# Edits to a minibinder against a PCRF domain-containing protein

The target sequence came from a gammaproteobacterial PCRF domain-containing protein: MKDSIKAKLQSLIERQEEVSALLSEAGIISYHNKFRDLSKEYSHLEPIVKSFKEYTQALEDKQDAYEMLNEKDAELVEMAKEELKFA

The starting design was a 90-residue minibinder: SSRREELEFLREKIKRFRKEKFERLESKGNRKGAEMVKKIFENLMEYLKKIEKEGDEENFDEDLRFLEERIDFYFRIVDYFEFLEKFLEQ

This is the structural model for those sequences.
Amino acid sequence: MKDSIKAKLQSLIERQEEVSALLSEAGIISYHNKFRDLSKEYSHLEPIVKSFKEYTQALEDKQDAYEMLNEKDAELVEMAKEELKFA
Amino acid sequence: SSRREELEFLREKIKRFRKEKFERLESKGNRKGAEMVKKIFENLMEYLKKIEKEGDEENFDEDLRFLEERIDFYFRIVDYFEFLEKFLEQ
């Protein structure tokens, strides 16, 4: 599942990089129709790439929280073991 | 405002684009991005020079509008170019 999402993202990023190269070619600024089409495609890709950055950051934050929770659970288990000793 | 003033305004905007974006990308070691900014700067300046020397009066305002739109577009996307390269490197 992650592989299909990663492949899609890679495809979009590679296309955006290709469009960037085309937009830096000599003479492109005066080719009004081609510039318009390329700049539209680039601008369409912008929010998609931003959304993926936000998504990957949220996954990293979730993993960090999961790691903290696991440490807290280990502490709670140790505290419960201590209480059972006195029973 | 006069057409000469508009041309000078856009020329200074193109110079600001190069100064801001090239210096930032160079300082971060992004040579590919810095080279892209150089190419874009040269293309923008060449188009401005064409308007100055070859532009006719009927299309002058439209040509200036197109140039300014392209400058503003490039200001925006160079930041995304830096972001994309970092993303691909991971």

The site was largely helical. Binder helix 2 lay against target Ser20, Ser24 and Ile29. Binder helix 3 covered a hydrophobic patch formed by target Leu23, Phe35 and Tyr42, then ran past the target's charged Glu46, Lys50 and Lys53.

All structures and binding effects described here were computed, and would need testing by experiment. Each candidate was made from, and compared with, the best design up to that point, called the parent sequence.

## 1. F73T+I77V

F73T+I77V reduced predicted binding. In binder helix 3, Phe73 had rested against target Leu23, Phe35, Ser39 and Tyr42, and binder Ile77 against that same tyrosine. The candidate could not be placed reliably on the target. Both edits removed hydrophobic bulk, a plausible cost over this patch.

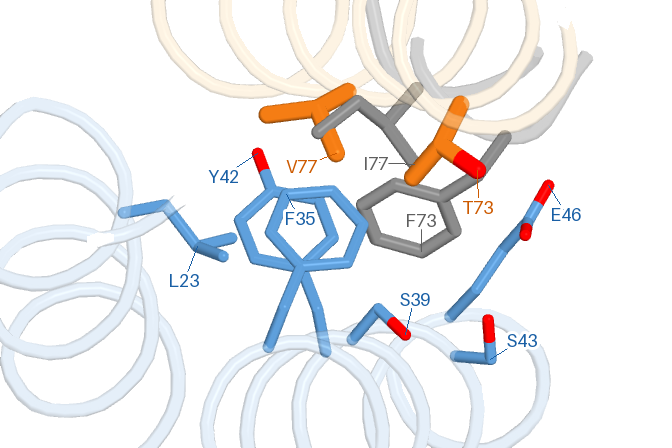
F73T+I77V beside target Leu23, Phe35, Ser39 and Tyr42, with old side chains gray, new ones orange and target residues blue. These views use one predicted model apiece and draw its polar contacts as dashes; the text goes by what most predictions agree on, which may be fewer bonds.

## 2. F73T

On its own, F73T gave a predicted loss, and again no dependable binding geometry emerged. Threonine is much smaller and more polar than phenylalanine, so it probably covered too little of the hydrophobic patch to hold this sequence in place.

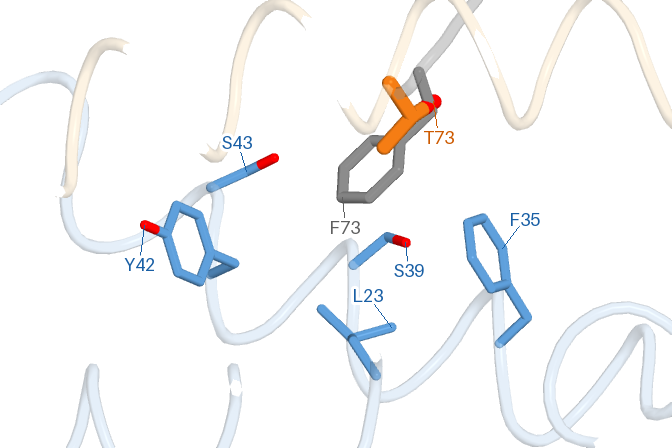
F73T near target Leu23, Phe35, Ser39 and Tyr42.

## 3. R76N

With R76N, the modelled interaction got weaker. Arg76, on binder helix 3, had made a hydrogen bond to target Ser43 and a salt bridge with target Glu46. Asparagine lacks both the reach and the charge, which may explain why the candidate's placement was uncertain.

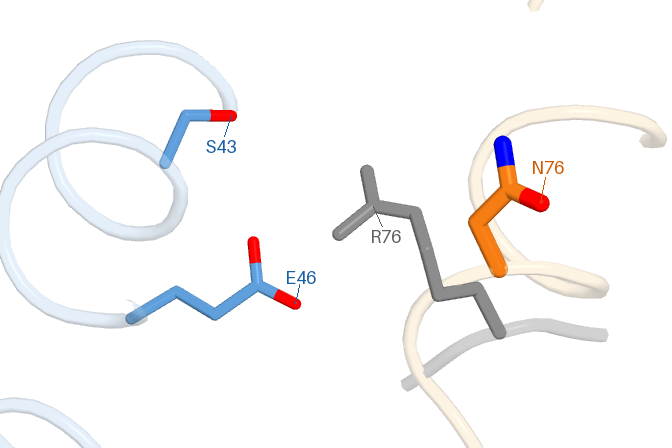
R76N alongside target Ser43 and Glu46.

## 4. F73T+L84E

F73T+L84E produced a large predicted gain and became the parent sequence. Binder Thr73 kept contact with target Phe35 and hydrogen-bonded to target Ser39. Further along helix 3, binder Leu84 had lain against target Gln16, whereas Glu84 formed a salt bridge with target Lys53. Binder Ile77 also picked up target Ser20 and Leu23, although some packing was lost elsewhere.

Only L84E separated this candidate from candidate 2, so it made the difference when Thr73 was present, perhaps by anchoring the helix through the new charge pair. Whether Thr73 itself helped in this setting was not established.

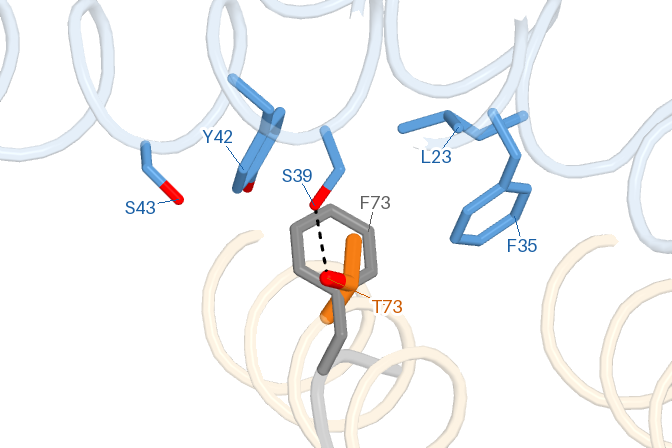
F73T among target Leu23, Phe35, Ser39 and Tyr42.

## 5. I14V

I14V left predicted binding essentially unchanged and was not kept. Neither side chain at this position in binder helix 1 made steady contact with the target, and losing a little bulk away from the interface appeared to be tolerated.

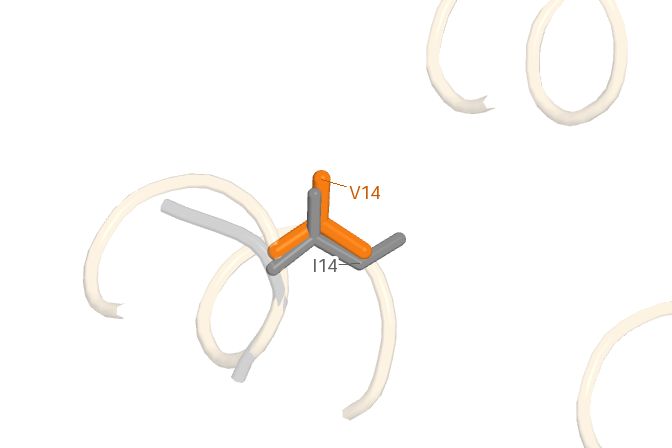
I14V, with no target residue near enough to be drawn.

## 6. L44A+R76V

L44A+R76V was far inferior by the score. In binder helix 2, Leu44 had grazed target Ile29, while Ala44 had no consistent partner. The binder adopted a different pose, in which its Val76 merely brushed target Ile5 and the salt bridge to target Glu46 was gone. Either shortened side chain could have been responsible.

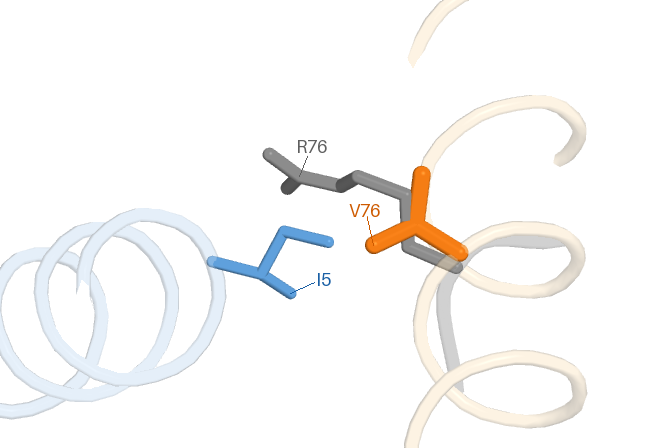
R76V near target Ile5, with the old binder laid onto the new pose.

## 7. K50M+Y80E

A large predicted loss followed K50M+Y80E, and no reliable complex was obtained. Lys50, in binder helix 2, had only skimmed target Ser30. Tyr80, in binder helix 3, had contacted target Gln16 and hydrogen-bonded to target Glu17. A glutamate there might be repelled by target Glu17 and Glu46, but the effects of the two edits could not be separated.

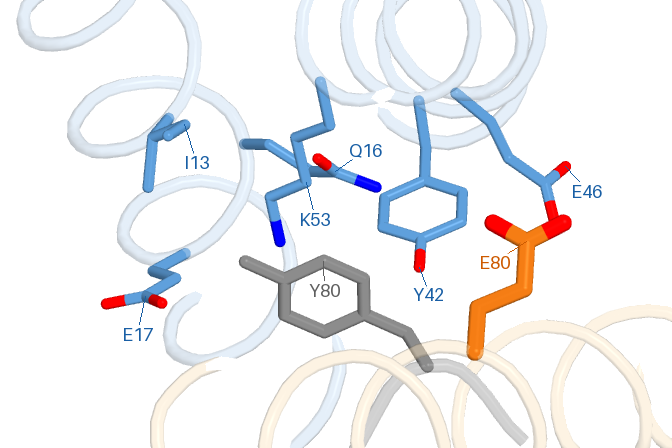
Y80E near target Gln16, Glu17 and Glu46, with the candidate laid onto the earlier pose.

## 8. K50N

K50N sharply reduced predicted binding and left the binder's position unresolved. The faint contact between binder Lys50 and target Ser30 did not explain so large an effect. The result also meant that Y80E need not have caused the loss in candidate 7, which lacked the same lysine.

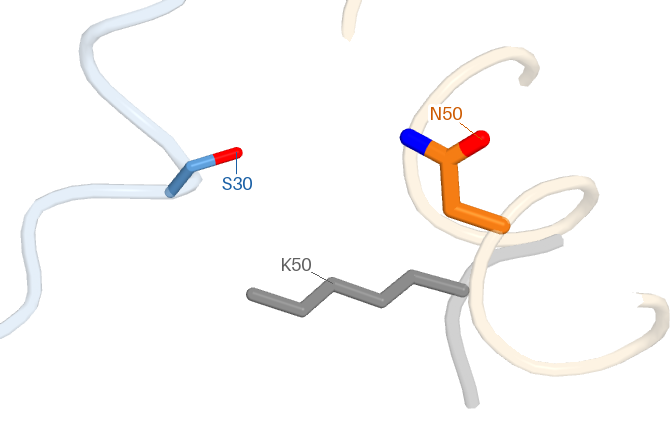
K50N next to target Ser30.

## 9. Y47V+R76N

The modelled interaction became much weaker with Y47V+R76N. Tyr47, on binder helix 2, had covered target Ile29, and binder Arg76 had paired with target Glu46. The shorter replacements yielded no trustworthy pose. R76N had already been unfavorable in the starting design, so the share due to Y47V remained unknown.

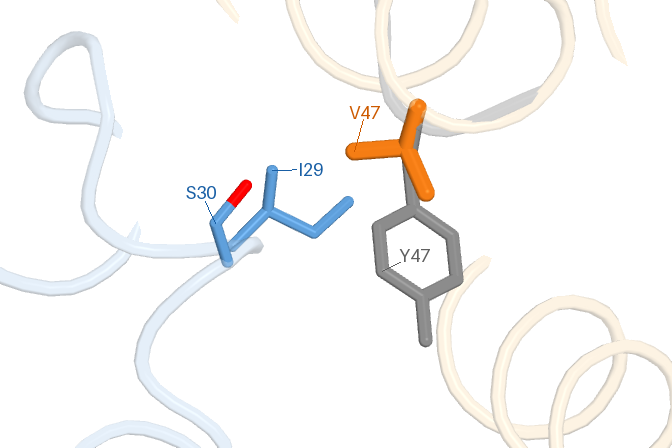
Y47V near target Ile29 and Ser30, with the candidate superposed on the earlier pose.

## 10. E84W

E84W was inferior by the score. Binder Trp84 lay against target Lys50 and Lys53, replacing the salt bridge from Glu84 to the latter. An indole ring can pack along lysine side chains, but this basic surface seemed better served by an opposite charge, in keeping with the earlier comparison against leucine.

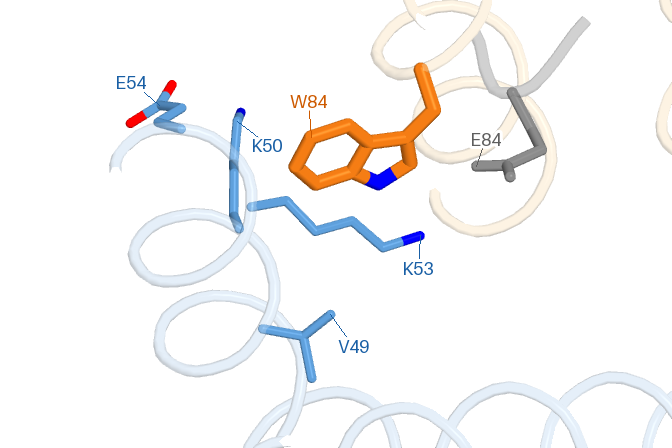
E84W beside target Val49, Lys50, Lys53 and Glu54.

## 11. R76Y

R76Y caused a large predicted loss. The salt bridge to target Glu46 gave way to a glancing contact between binder Tyr76 and target Ser43. Binder Thr73 also lost its hydrogen bond to target Ser39, and binder Ile77 its contact with target Ser20. In this setting the ring apparently offered little in place of arginine, and new packing elsewhere did not compensate.

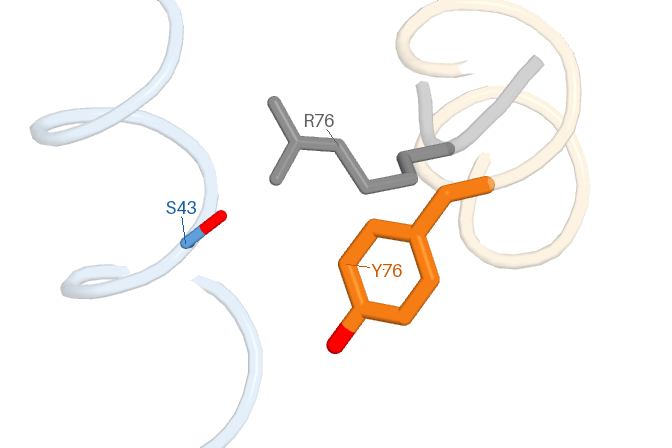
R76Y near target Ser43, with the old binder overlaid on the new pose.

## 12. Y80N

Predicted binding was about the same after Y80N, and the parent sequence was retained. Binder Tyr80 had engaged target Gln16 and Glu17, whereas Asn80 hydrogen-bonded to target Tyr42 and Glu46. Binder Phe83 additionally met target Lys50 and Glu54. These new contacts may have offset the missing ring.

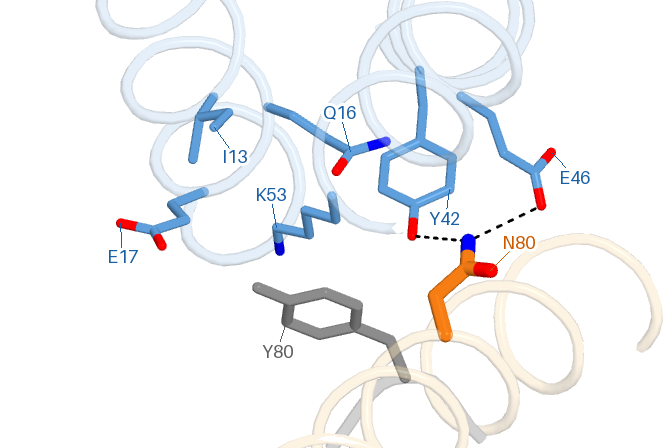
Y80N among target Gln16, Glu17, Tyr42 and Glu46.

## 13. L44Y

L44Y made the modelled interaction much weaker. Binder Leu44 had lightly touched target Ile29, but Tyr44 found no lasting contact. The pose shifted, separating binder Asn43 from target Ile29 and breaking the hydrogen bond from binder Tyr80 to target Glu17. Leucine may have helped seat helix 2 in a way the bulkier ring could not.

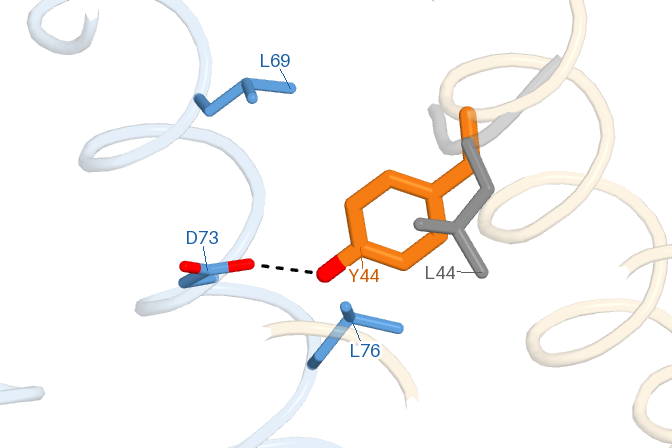
L44Y with target Leu69, Asp73 and Leu76, the old binder laid onto the new pose.

## 14. K39E

Predicted binding fell steeply with K39E. Lys39, on binder helix 2, had rested on target Ser24, while Glu39 hydrogen-bonded to target Ser4 in a different pose. Reversing the charge may have disfavored the original site, where target Glu25 adjoins the contacted serine.

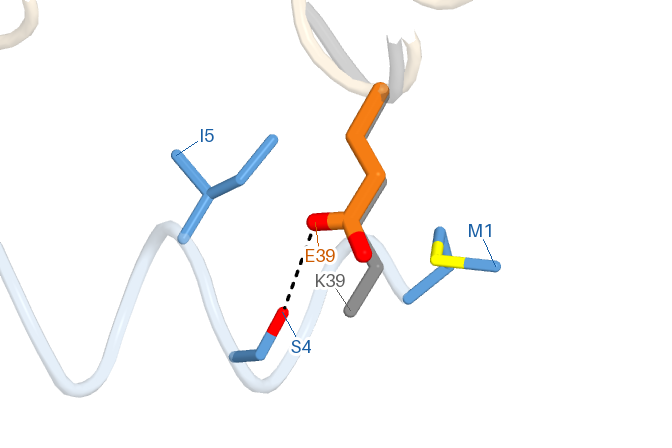
K39E near target Met1, Ser4 and Ile5, with the old binder superposed on the new pose.

## 15. Y74I

Y74I was roughly neutral by the score and was not carried forward. In binder helix 3, Tyr74 had packed against target Leu23 and Phe35 and hydrogen-bonded to the leucine's backbone, whereas Ile74 only grazed target Ile29. Fresh packing, including binder Ile40 on target Ser24 and binder Tyr80 on target Glu46, may have balanced the losses.

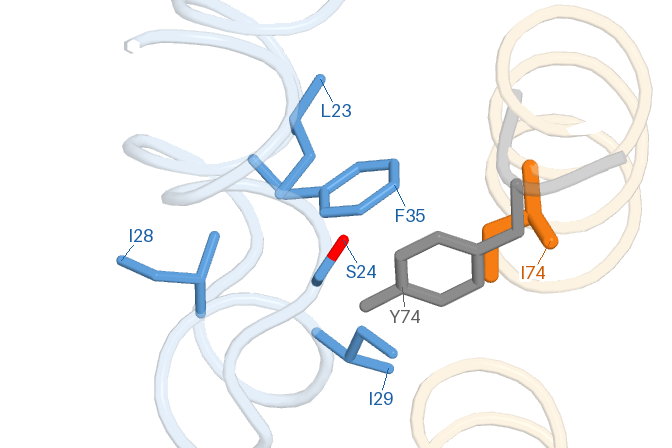
Y74I beside target Leu23, Ile29 and Phe35.

## 16. I40M

I40M improved predicted binding and joined the parent sequence. Both isoleucine and methionine at this position in binder helix 2 made only marginal contact with target Ser24, so local contacts did not explain the gain. Elsewhere, binder Tyr80 switched its hydrogen bond from target Glu17 to target Lys53 and packed against target Glu46. Binder Phe83 reached target Lys50, while binder Arg76 lost its salt bridge. The more flexible methionine may have let the helices settle differently.

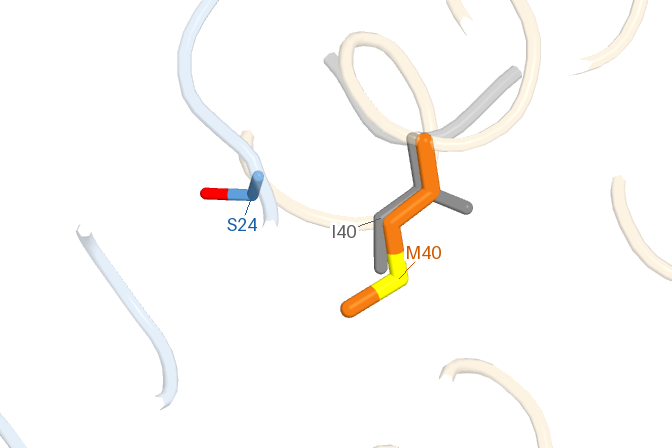
I40M next to target Ser24.

## 17. R70M

R70M brought a predicted gain and was carried forward. Arg70, on binder helix 3, had packed against target Ile29 and Phe35 and hydrogen-bonded to the isoleucine's backbone. Met70 kept the packing without that bond, and an uncharged chain plausibly suited these nonpolar neighbors better. Binder Glu46 also gained contact with target Ile29, binder Tyr47 a hydrogen bond to target His32, and binder Glu62 a salt bridge with target Arg36.

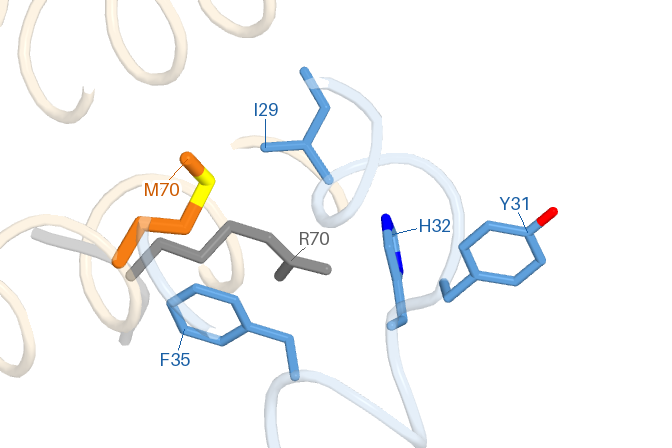
R70M among target Ile29, Tyr31, His32 and Phe35.

## 18. I77T+Y80L

I77T+Y80L greatly reduced predicted binding. Binder Ile77 had spanned target Ser20, Leu23 and Tyr42, but Thr77 retained only the serine. Binder Leu80 contacted target Gln16, Tyr42, Glu46 and Val49, yet could not reproduce tyrosine's hydrogen bond to target Lys53. The salt bridge between binder Glu62 and target Arg36 also disappeared. Poorer coverage of the hydrophobic patch was a plausible cause, although neither edit was tested alone.

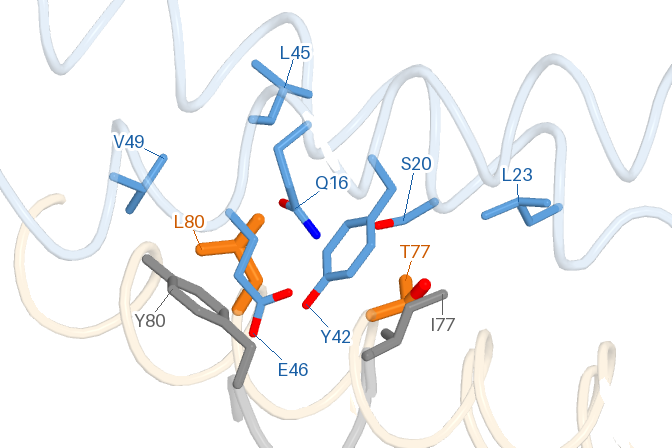
I77T+Y80L near target Gln16, Ser20, Leu23, Tyr42 and Glu46.

## 19. R76Y+Y80F

R76Y+Y80F made no appreciable difference to predicted binding and was not adopted. In the parent sequence, binder Arg76 was again paired with target Glu46. Tyr76 hydrogen-bonded to that glutamate instead and preserved the packing on target Tyr42 and Ser43. Binder Phe80 gave up the hydrogen bond to target Lys53 but extended its packing to target Val49, Lys50 and Lys53. The contrast with candidate 11 suggested that tyrosine at position 76 depended on its surroundings, which now included Y80F, I40M and R70M.

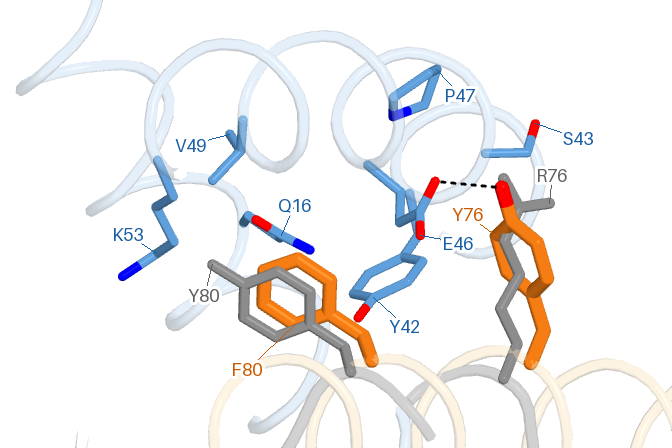
R76Y+Y80F beside target Tyr42, Ser43, Glu46, Val49 and Lys53.

## The final design

The best design was candidate 17, carrying I40M+R70M+F73T+L84E. Its interface was modelled with confidence, and its predicted binding was far better than that of the starting design.

Final sequence: SSRREELEFLREKIKRFRKEKFERLESKGNRKGAEMVKKMFENLMEYLKKIEKEGDEENFDEDLRFLEEMIDTYFRIVDYFEFEEKFLEQ

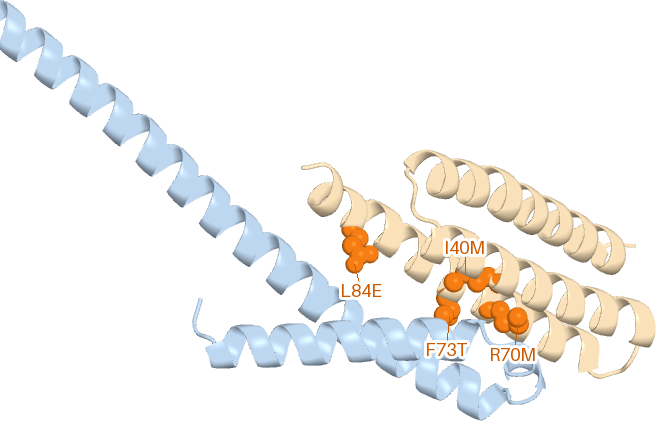
The final complex, with the target pale blue, the binder pale orange and side chains that differ from the start as orange spheres.

## What the target wants from a binder

The predictions favored nonpolar coverage of target Leu23, Ile29, Phe35 and Tyr42, supplied largely by binder Met70, Tyr74 and Ile77, although isoleucine was tolerated at position 74. Around this patch they favored complementary charges, most clearly binder Glu84 opposite target Lys53, where glutamate outperformed leucine and tryptophan. Binder Thr73, hydrogen-bonded to target Ser39, was accommodated once Glu84 was present.

Binder position 76 appeared to need a long side chain able to reach target Glu46, with arginine the more dependable choice. Binder position 80 was more permissive, accepting asparagine or, alongside Tyr76, phenylalanine. At the edges of the final model, binder Asn43 and Tyr47 held the region around target Ile29, binder Glu62 and Glu69 paired with target Arg36, and binder Phe83 and Phe87 lay along target Lys53 and Glu54.

On binder helix 2, the predictions favored Met40 and the retention of Lys39, Leu44 and Lys50, despite their sparse contacts. They argued against an acid at binder position 39, a bulky ring at 44 and asparagine at 50 or 76. Shrinking binder Ile77 also looked unfavorable, though it was tested only together with other edits.